The target was a DUF559 domain-containing protein from a Desulfurellales bacterium.

Target sequence: MNDKADHFAAAWRIWAPAGVLPPEREFRFHYARKWRFDFAWPSRSVAVEVEGNAWHVRGGGRHMRDEDLEKYNAAAMAGWRILRFSPGMLRRQPDVCVGYVLVTLGVTP

Starting minibinder sequence: MKFEKLVEALEKILEKNPEVKDLYKKAFESATTKEEKLEAIKYILMVLIVEYIKNGKSPFPKELRKAKKMFKELIEELEQ

Backbone model:
């Protein structure tokens, strides 16, 4: 369903050091709303969203709906640290993207 | 040939990073198969990448960017 998120899953499978806590996919973080993160480490309040072209030549996709803004505000209020990657970032430098996650998790490789 | 060139590139980086060089020697010396040696190289690349991210060092050194690319290409060939 979410083909963009598969780019992160592939990067993590290849580049994450052995023994690092794996993420949960499609994690529901709110008690009442059906909001989900593409990937989450709930014990560390870290999440990953793989986002499409928020600013791109295709146009039109830069605007977030009010509900998306509510989701991210609720996540911030709940203490989540959200990393956002595009498929392009994950294709070009998957190791660096995983590196950002490791730093955010507080993991020394 | 590609594996040996990757090791050479990595060792050049490690001459400038003595703490990471010691980690590499320990991990690589305990590795007995090519797969274990590749895992050791991946581990060291991630140590270097994390260190550069944490310290705000950008851009990545040319040698590190080269080693990262070589490793990625080697892994992609092995998955074919």
């Amino acid at each position: 369903m979410n083909d963009k998120a598969d780019h992160f899953a592939a990067a993590w499978r290849i580049w994450a050091p052995a023994g690092v806590l794996p993420p949960e996919r499609e994690f529901r973080f709110h008690y009442a709303r059906k909001w989900r993160f593409d990937f989450a480490w709930p014990s560390r309040s870290v999440a990953v969203e793989v986002e499409g072209n928020a600013w791109h030549v295709r146009g039109g996709g830069r605007h977030m709906r009010d509900e998306d803004l509510e989701k991210y505000n609720a996540a911030a209020m709940a203490g989540w640290r959200i990393l956002r990657f595009s498929p392009g970032m994950l294709r070009r430098q998957p190791d660096v993207c995983v590196g950002y996650v490791l730093v955010t998790l507080g993991v020394t490789p | 040939m590609k594996f040996e060139k990757l090791v050479e590139a990595l060792e050049k980086i490690l001459e400038k990073n003595p703490e990471v060089k010691d980690l590499y020697k320990k991990a690589f010396e305990s590795a007995t198969t090519k797969e274990e040696k590749l895992e050791a190289i991946k581990y060291i690349l991630m140590v270097l990448i994390v260190e550069y991210i944490k310290n705000g060092k950008s851009p990545f050194p040319k040698e590190l960017r080269k080693a990262k690319k070589m490793f990625k290409e080697l892994i992609e060939e092995l998955e074919q």

All structures and binding outcomes here were computed, and only experiments could confirm them.

The first step, Phe71→Ile in the binder's fourth helix, ranked worse than the starting design. Both side chains lay against target Trp15, but a flat aromatic ring probably suited the indole better than a small branched group. Binder Lys72 also lost its hydrogen bond to the backbone of target Arg91. Phe71 stayed.

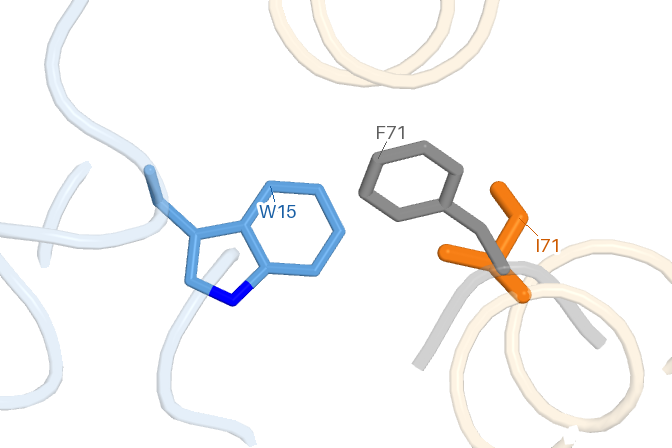
Phe71→Ile beside target Trp15, with the old side chain in gray, the new one in orange and the target in blue. These views use one predicted model apiece and draw its polar contacts as dashes; a bond that most other predictions lack is treated as absent in the text.

Met46→Asp, in the binder's third helix, made a far poorer predicted binder and was dropped. Methionine had nestled among target Trp15, Asp95, Val98 and Pro109, whereas the variant could not be placed reliably. A carboxylate was probably costly in these largely nonpolar surroundings, especially beside another aspartate.

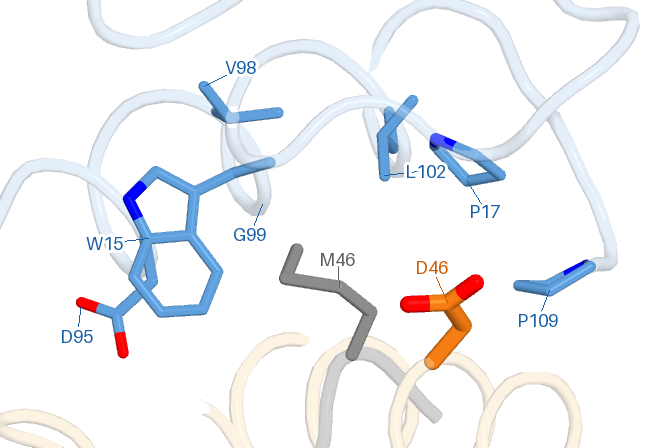
Met46→Asp with target Trp15, Asp95, Val98 and Pro109.

Together, Lys42→Gln, Phe60→Ile, Lys68→Glu and Glu79→Asp ranked far worse than the start. In the binder's fourth helix, Glu68 turned a salt bridge with target Asp95 into a meeting of like charges, while Ile60, in a loop, only grazed target Val96. Binder Gln42 preserved lysine's contacts, and position 79 still had no lasting partner. Repulsion was a plausible cause, though it was not tested alone.

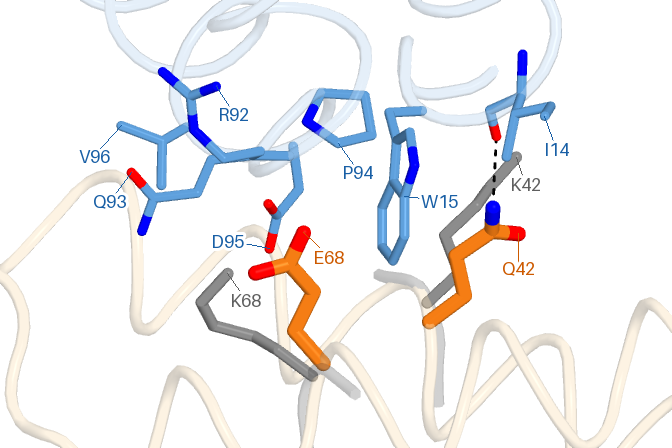
Lys68→Glu and Lys42→Gln with target Ile14, Trp15 and Asp95.

Leu45→Asn, in the third helix, also ranked worse than the start. The leucine had no consistent contact, while asparagine touched target Trp15 and hydrogen-bonded to target Asp95. These gains did not explain the result; asparagine's weak preference for helices may have contributed.

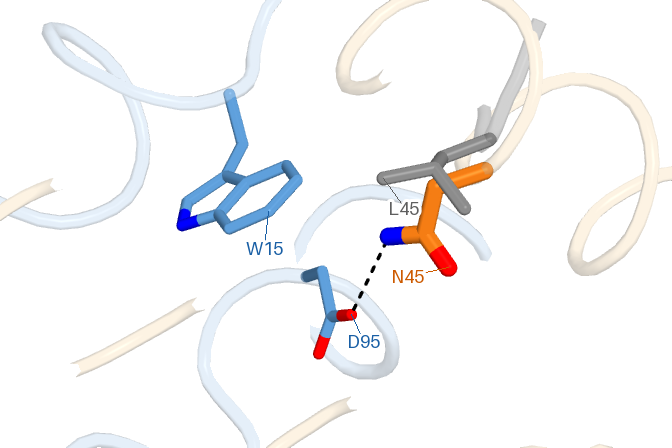
Leu45→Asn with target Trp15 and Asp95.

Met46→Asn left the ranking about level and was not adopted. Asparagine gave up much of methionine's packing but still met target Pro109 and formed a hydrogen bond to the backbone of target Trp15. Binder Glu39 and Lys42 gained bonds to the target backbone nearby, so polar contacts may have offset the losses.

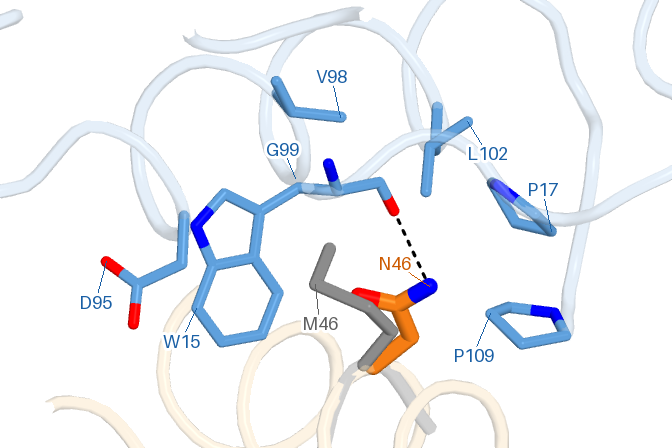
Met46→Asn with target Trp15, Asp95, Val98 and Pro109.

Met46→Arg ranked better and became the best design so far. Arginine hydrogen-bonded to the backbone of target Trp15 and lay against target Trp15, Pro17 and Pro109. Binder Leu45 also reached that tryptophan, although binder Tyr43 lost its bond to the backbone of target Pro109. Arginine seemed to combine a hydrogen bond like asparagine's with a stem long enough for packing.

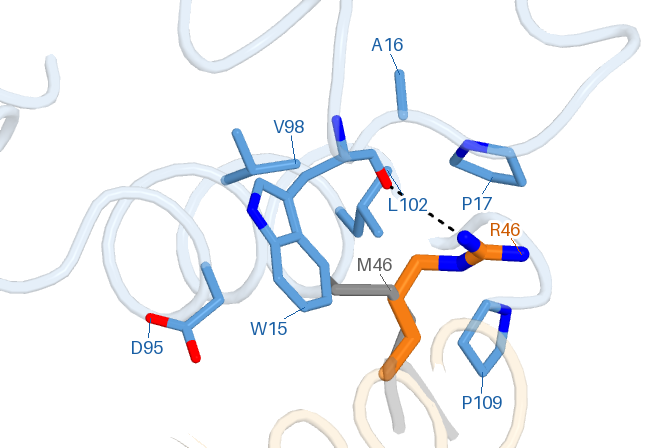
Met46→Arg with target Trp15, Pro17 and Pro109.

Adding Phe60→Tyr to the Arg46 design gave a poorer predicted binder. This loop residue still rested on target Val96 and now reached target Gln93, while binder Lys72 parted from target Pro94. The contacts offered no clear cause, though the hydroxyl may have been awkward to accommodate. Phenylalanine was retained.

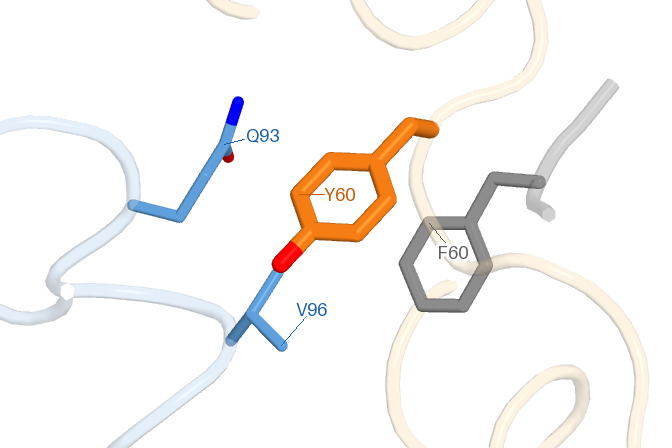
Phe60→Tyr with target Gln93 and Val96.

With Arg46→Gln, the design ranked far worse than the best so far. Glutamine kept the backbone hydrogen bond to target Trp15 and the contact with target Pro109, but lost the packing against target Trp15 and Pro17. Binder Leu45 left the tryptophan too. The hydrogen bond alone was apparently no substitute for arginine's reach or charge.

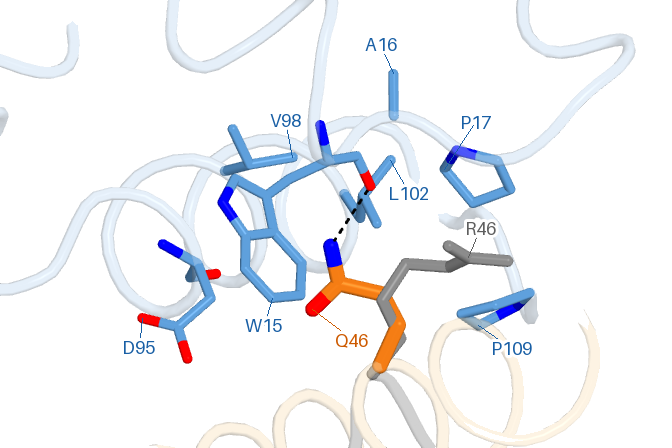
Arg46→Gln with target Trp15, Pro17 and Pro109.

The next step combined Lys42→Arg, Arg46→His, Ile53→Met and Lys68→Glu, and ranked far worse. No dependable complex emerged, so the new contacts were unknown. The replacements removed binder Arg46, altered the residue that had covered target Gly99, Tyr100 and Val103, and again reversed the charge facing target Asp95. Any of these could have mattered.

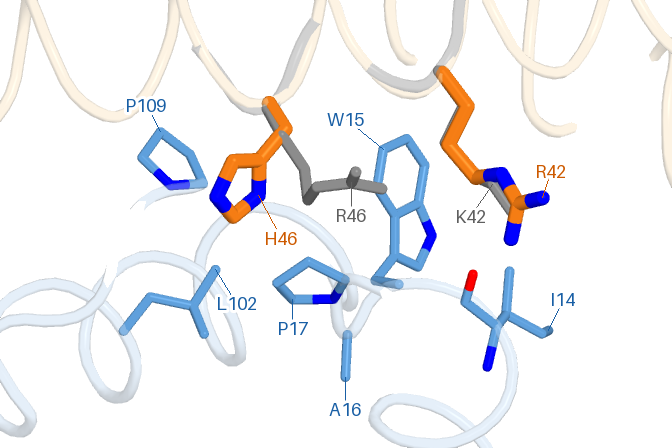
Arg46→His and Lys42→Arg, laid onto the earlier design's pose, with target Ile14, Trp15 and Pro17.

Ala27→Lys, Arg46→Met, Asn55→Lys and Lys68→Leu produced a poorer predicted binder than the Arg46 design. Binder positions 27 and 55 made no lasting contact before or after. Met46 met target Trp15, Asp95 and Leu102 without arginine's hydrogen bond, and Leu68 merely brushed target Asp95. Binder Lys72 took over the salt bridge to that aspartate, apparently without making up for the combined losses.

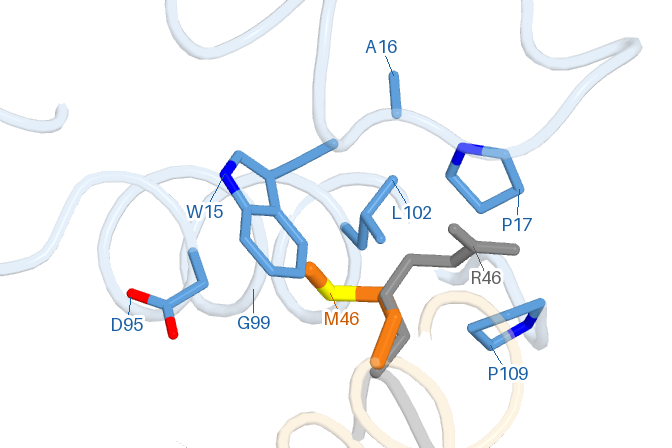
Arg46→Met with target Trp15, Asp95 and Leu102.

A variant carrying Arg46→Pro, Ile49→Val, Lys68→Met and Glu79→Lys ranked far worse and was discarded. Its position on the target was uncertain. Proline could have distorted the binder's third helix while removing arginine's hold on target Trp15, and methionine had no charge to pair with target Asp95. Their effects could not be separated.

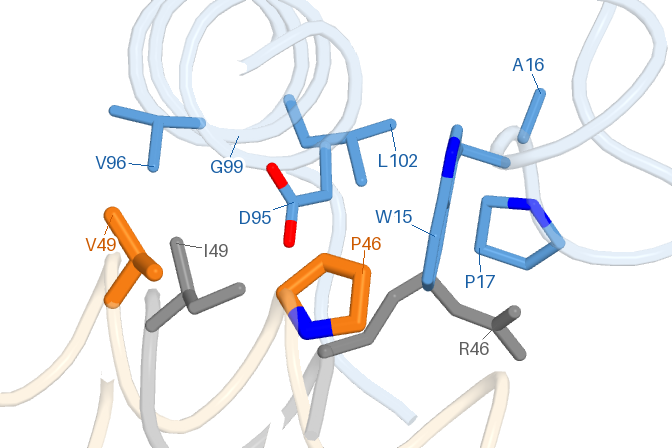
Arg46→Pro and Ile49→Val with target Trp15, Asp95 and Val96.

Tyr43→Thr ranked about the same as the Arg46 design, which remained the best so far. The tyrosine, in the third helix, had leaned on target Pro109, and the smaller threonine found no steady partner. That ring contact therefore seemed dispensable.

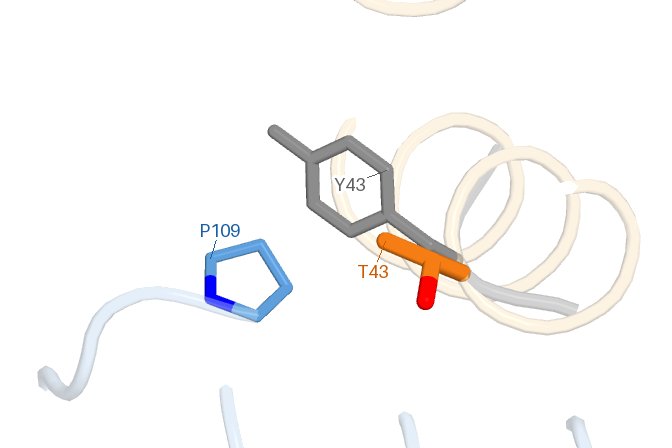
Tyr43→Thr with target Pro109.

Arg46→Glu was a far poorer predicted binder. Glutamate still touched target Trp15 and Pro109, but the backbone hydrogen bond and the contact with target Pro17 disappeared. A carboxylate cannot donate that bond, and with the earlier aspartate result, this suggested that negative charge suited the site badly.

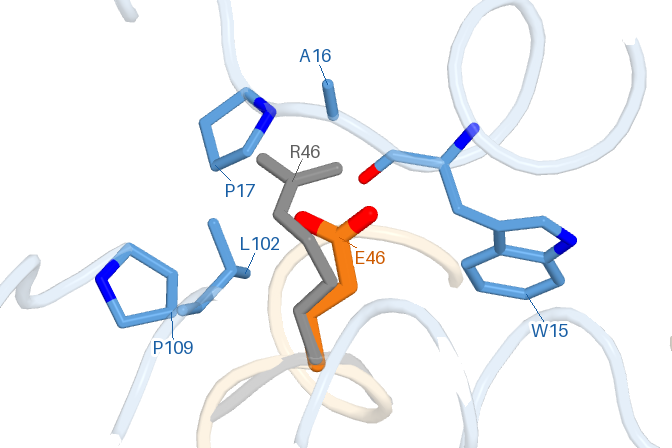
Arg46→Glu with target Trp15, Pro17 and Pro109.

Made together, Lys42→Arg, Tyr43→Thr, Arg46→Met and Ile49→Val ranked better, and all were carried forward. Along the binder's third helix, Arg42 kept the hydrogen bond to the backbone of target Ile14, Thr43 touched target Pro109, and Val49 stayed against target Asp95 and Val96. The restored Met46 now spanned target Trp15, Pro17, Asp95, Val98, Leu102 and Pro109, and binder Glu39 bonded to the backbone of target Ala18. Smaller neighbours may have let methionine settle more fully, but no single replacement could be credited.

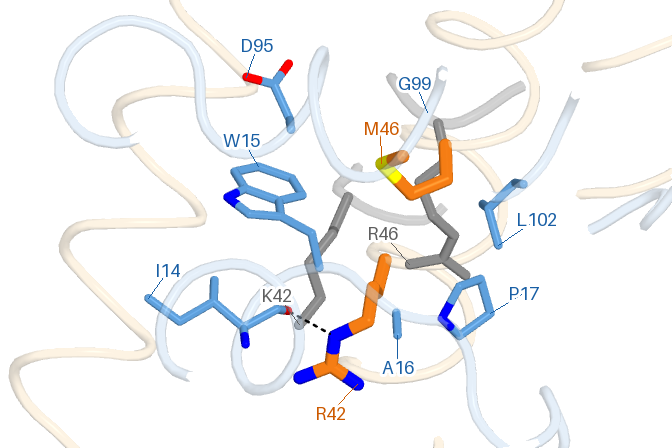
Arg46→Met and Lys42→Arg with target Ile14, Trp15, Pro17 and Leu102.

Against this new best design so far, Val47→Leu, Ser58→Gly, Phe60→Met and Glu79→Asn made little difference to the ranking and were not kept. Binder Leu47 met target Pro109 as valine had, and loop position 58 stayed out of steady contact. Met60 only skimmed target Val96, and Asn79 lost a salt bridge to target Arg13. Binder Val50 regained target Pro109, perhaps in partial compensation.

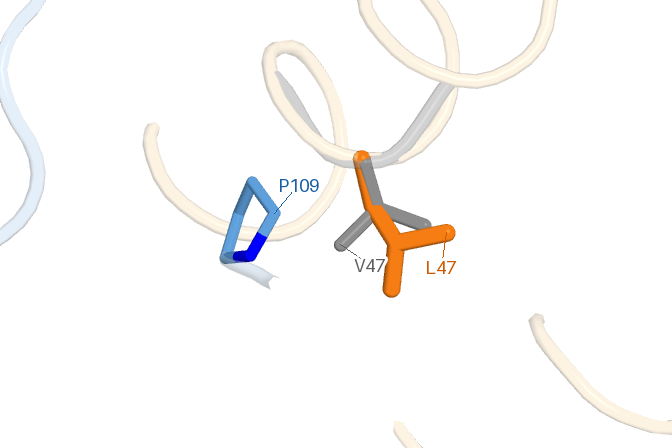
Val47→Leu with target Pro109.

On its own, Glu79→Asn again ranked about level, so glutamate stayed. The salt bridge from the binder's fourth helix to target Arg13 vanished, suggesting that it had contributed little, as is common for ion pairs near a flexible chain end.

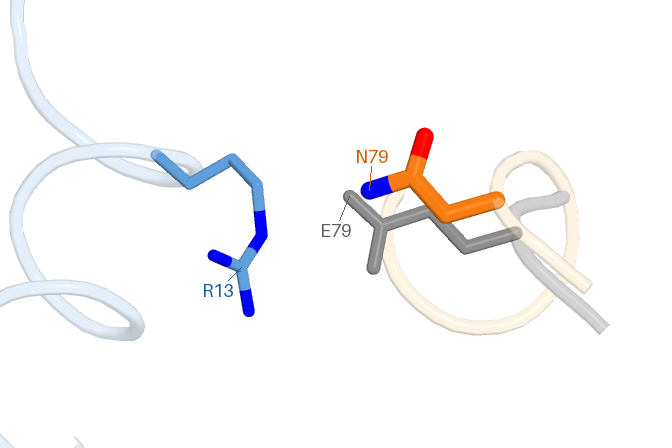
Glu79→Asn with target Arg13.

The combination of Lys54→Met, Phe60→Glu, Lys68→Arg and Phe71→Glu ranked far worse. Binder Met54 maintained contact with target Val103, and Arg68 preserved the salt bridge to target Asp95. Glu60, however, scarcely reached target Val96, and Glu71 set a charge against target Trp15. Exchanging aromatic rings for acids on nonpolar surfaces was the likeliest cause, although neither exchange was isolated.

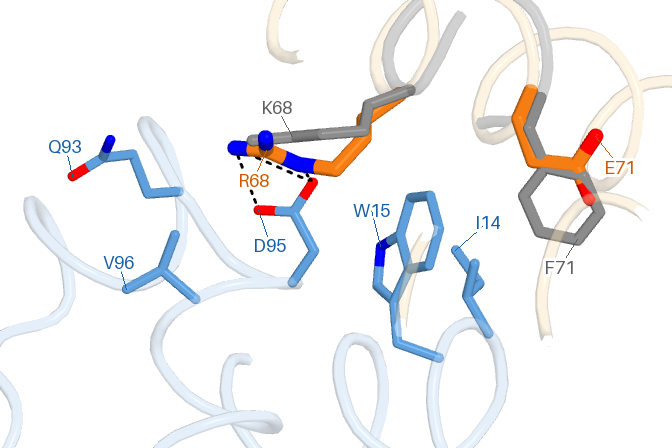
Lys68→Arg and Phe71→Glu with target Trp15 and Asp95.

The best design overall differed from the start by Lys42→Arg, Tyr43→Thr and Ile49→Val. It ranked better than the starting design, and its interface was predicted with confidence.

Final sequence: MKFEKLVEALEKILEKNPEVKDLYKKAFESATTKEEKLEAIRTILMVLVVEYIKNGKSPFPKELRKAKKMFKELIEELEQ

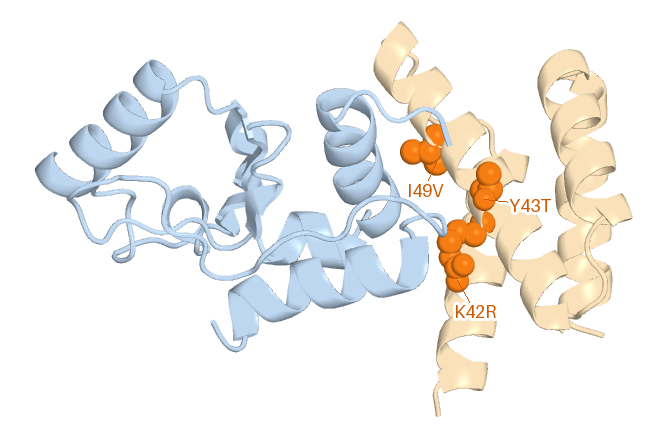
The whole final complex, with the target in pale blue, the binder in pale orange and the side chains that differ from the start as orange spheres.

The predictions favored a binder whose third and fourth helices enclosed target Trp15 and covered the target helix from Pro94 to Val103. Binder position 46 did best with a long side chain able to pack against target Trp15 and Pro17: arginine in the starting background, or methionine alongside Arg42, Thr43 and Val49. Phenylalanine was preferred at binder position 71, against target Trp15, and ranked above tyrosine at 60, against target Val96. A positive residue at binder position 68, facing target Asp95, also appeared useful, though that evidence came only from combined replacements. In the best model, binder Val49, Val50 and Ile53 supplied nonpolar cover for the target helix, while Glu39 and Arg42 hydrogen-bonded to the target backbone.

The binder's ring at 43 and salt bridge from 79 could each be given up with little predicted effect. The clearest thing to avoid was an acid at binder position 46, along with glutamine in place of arginine there, asparagine at 45 and isoleucine at 71. Combinations containing acids at 60, 68 or 71, or proline or histidine at 46, also ranked far worse.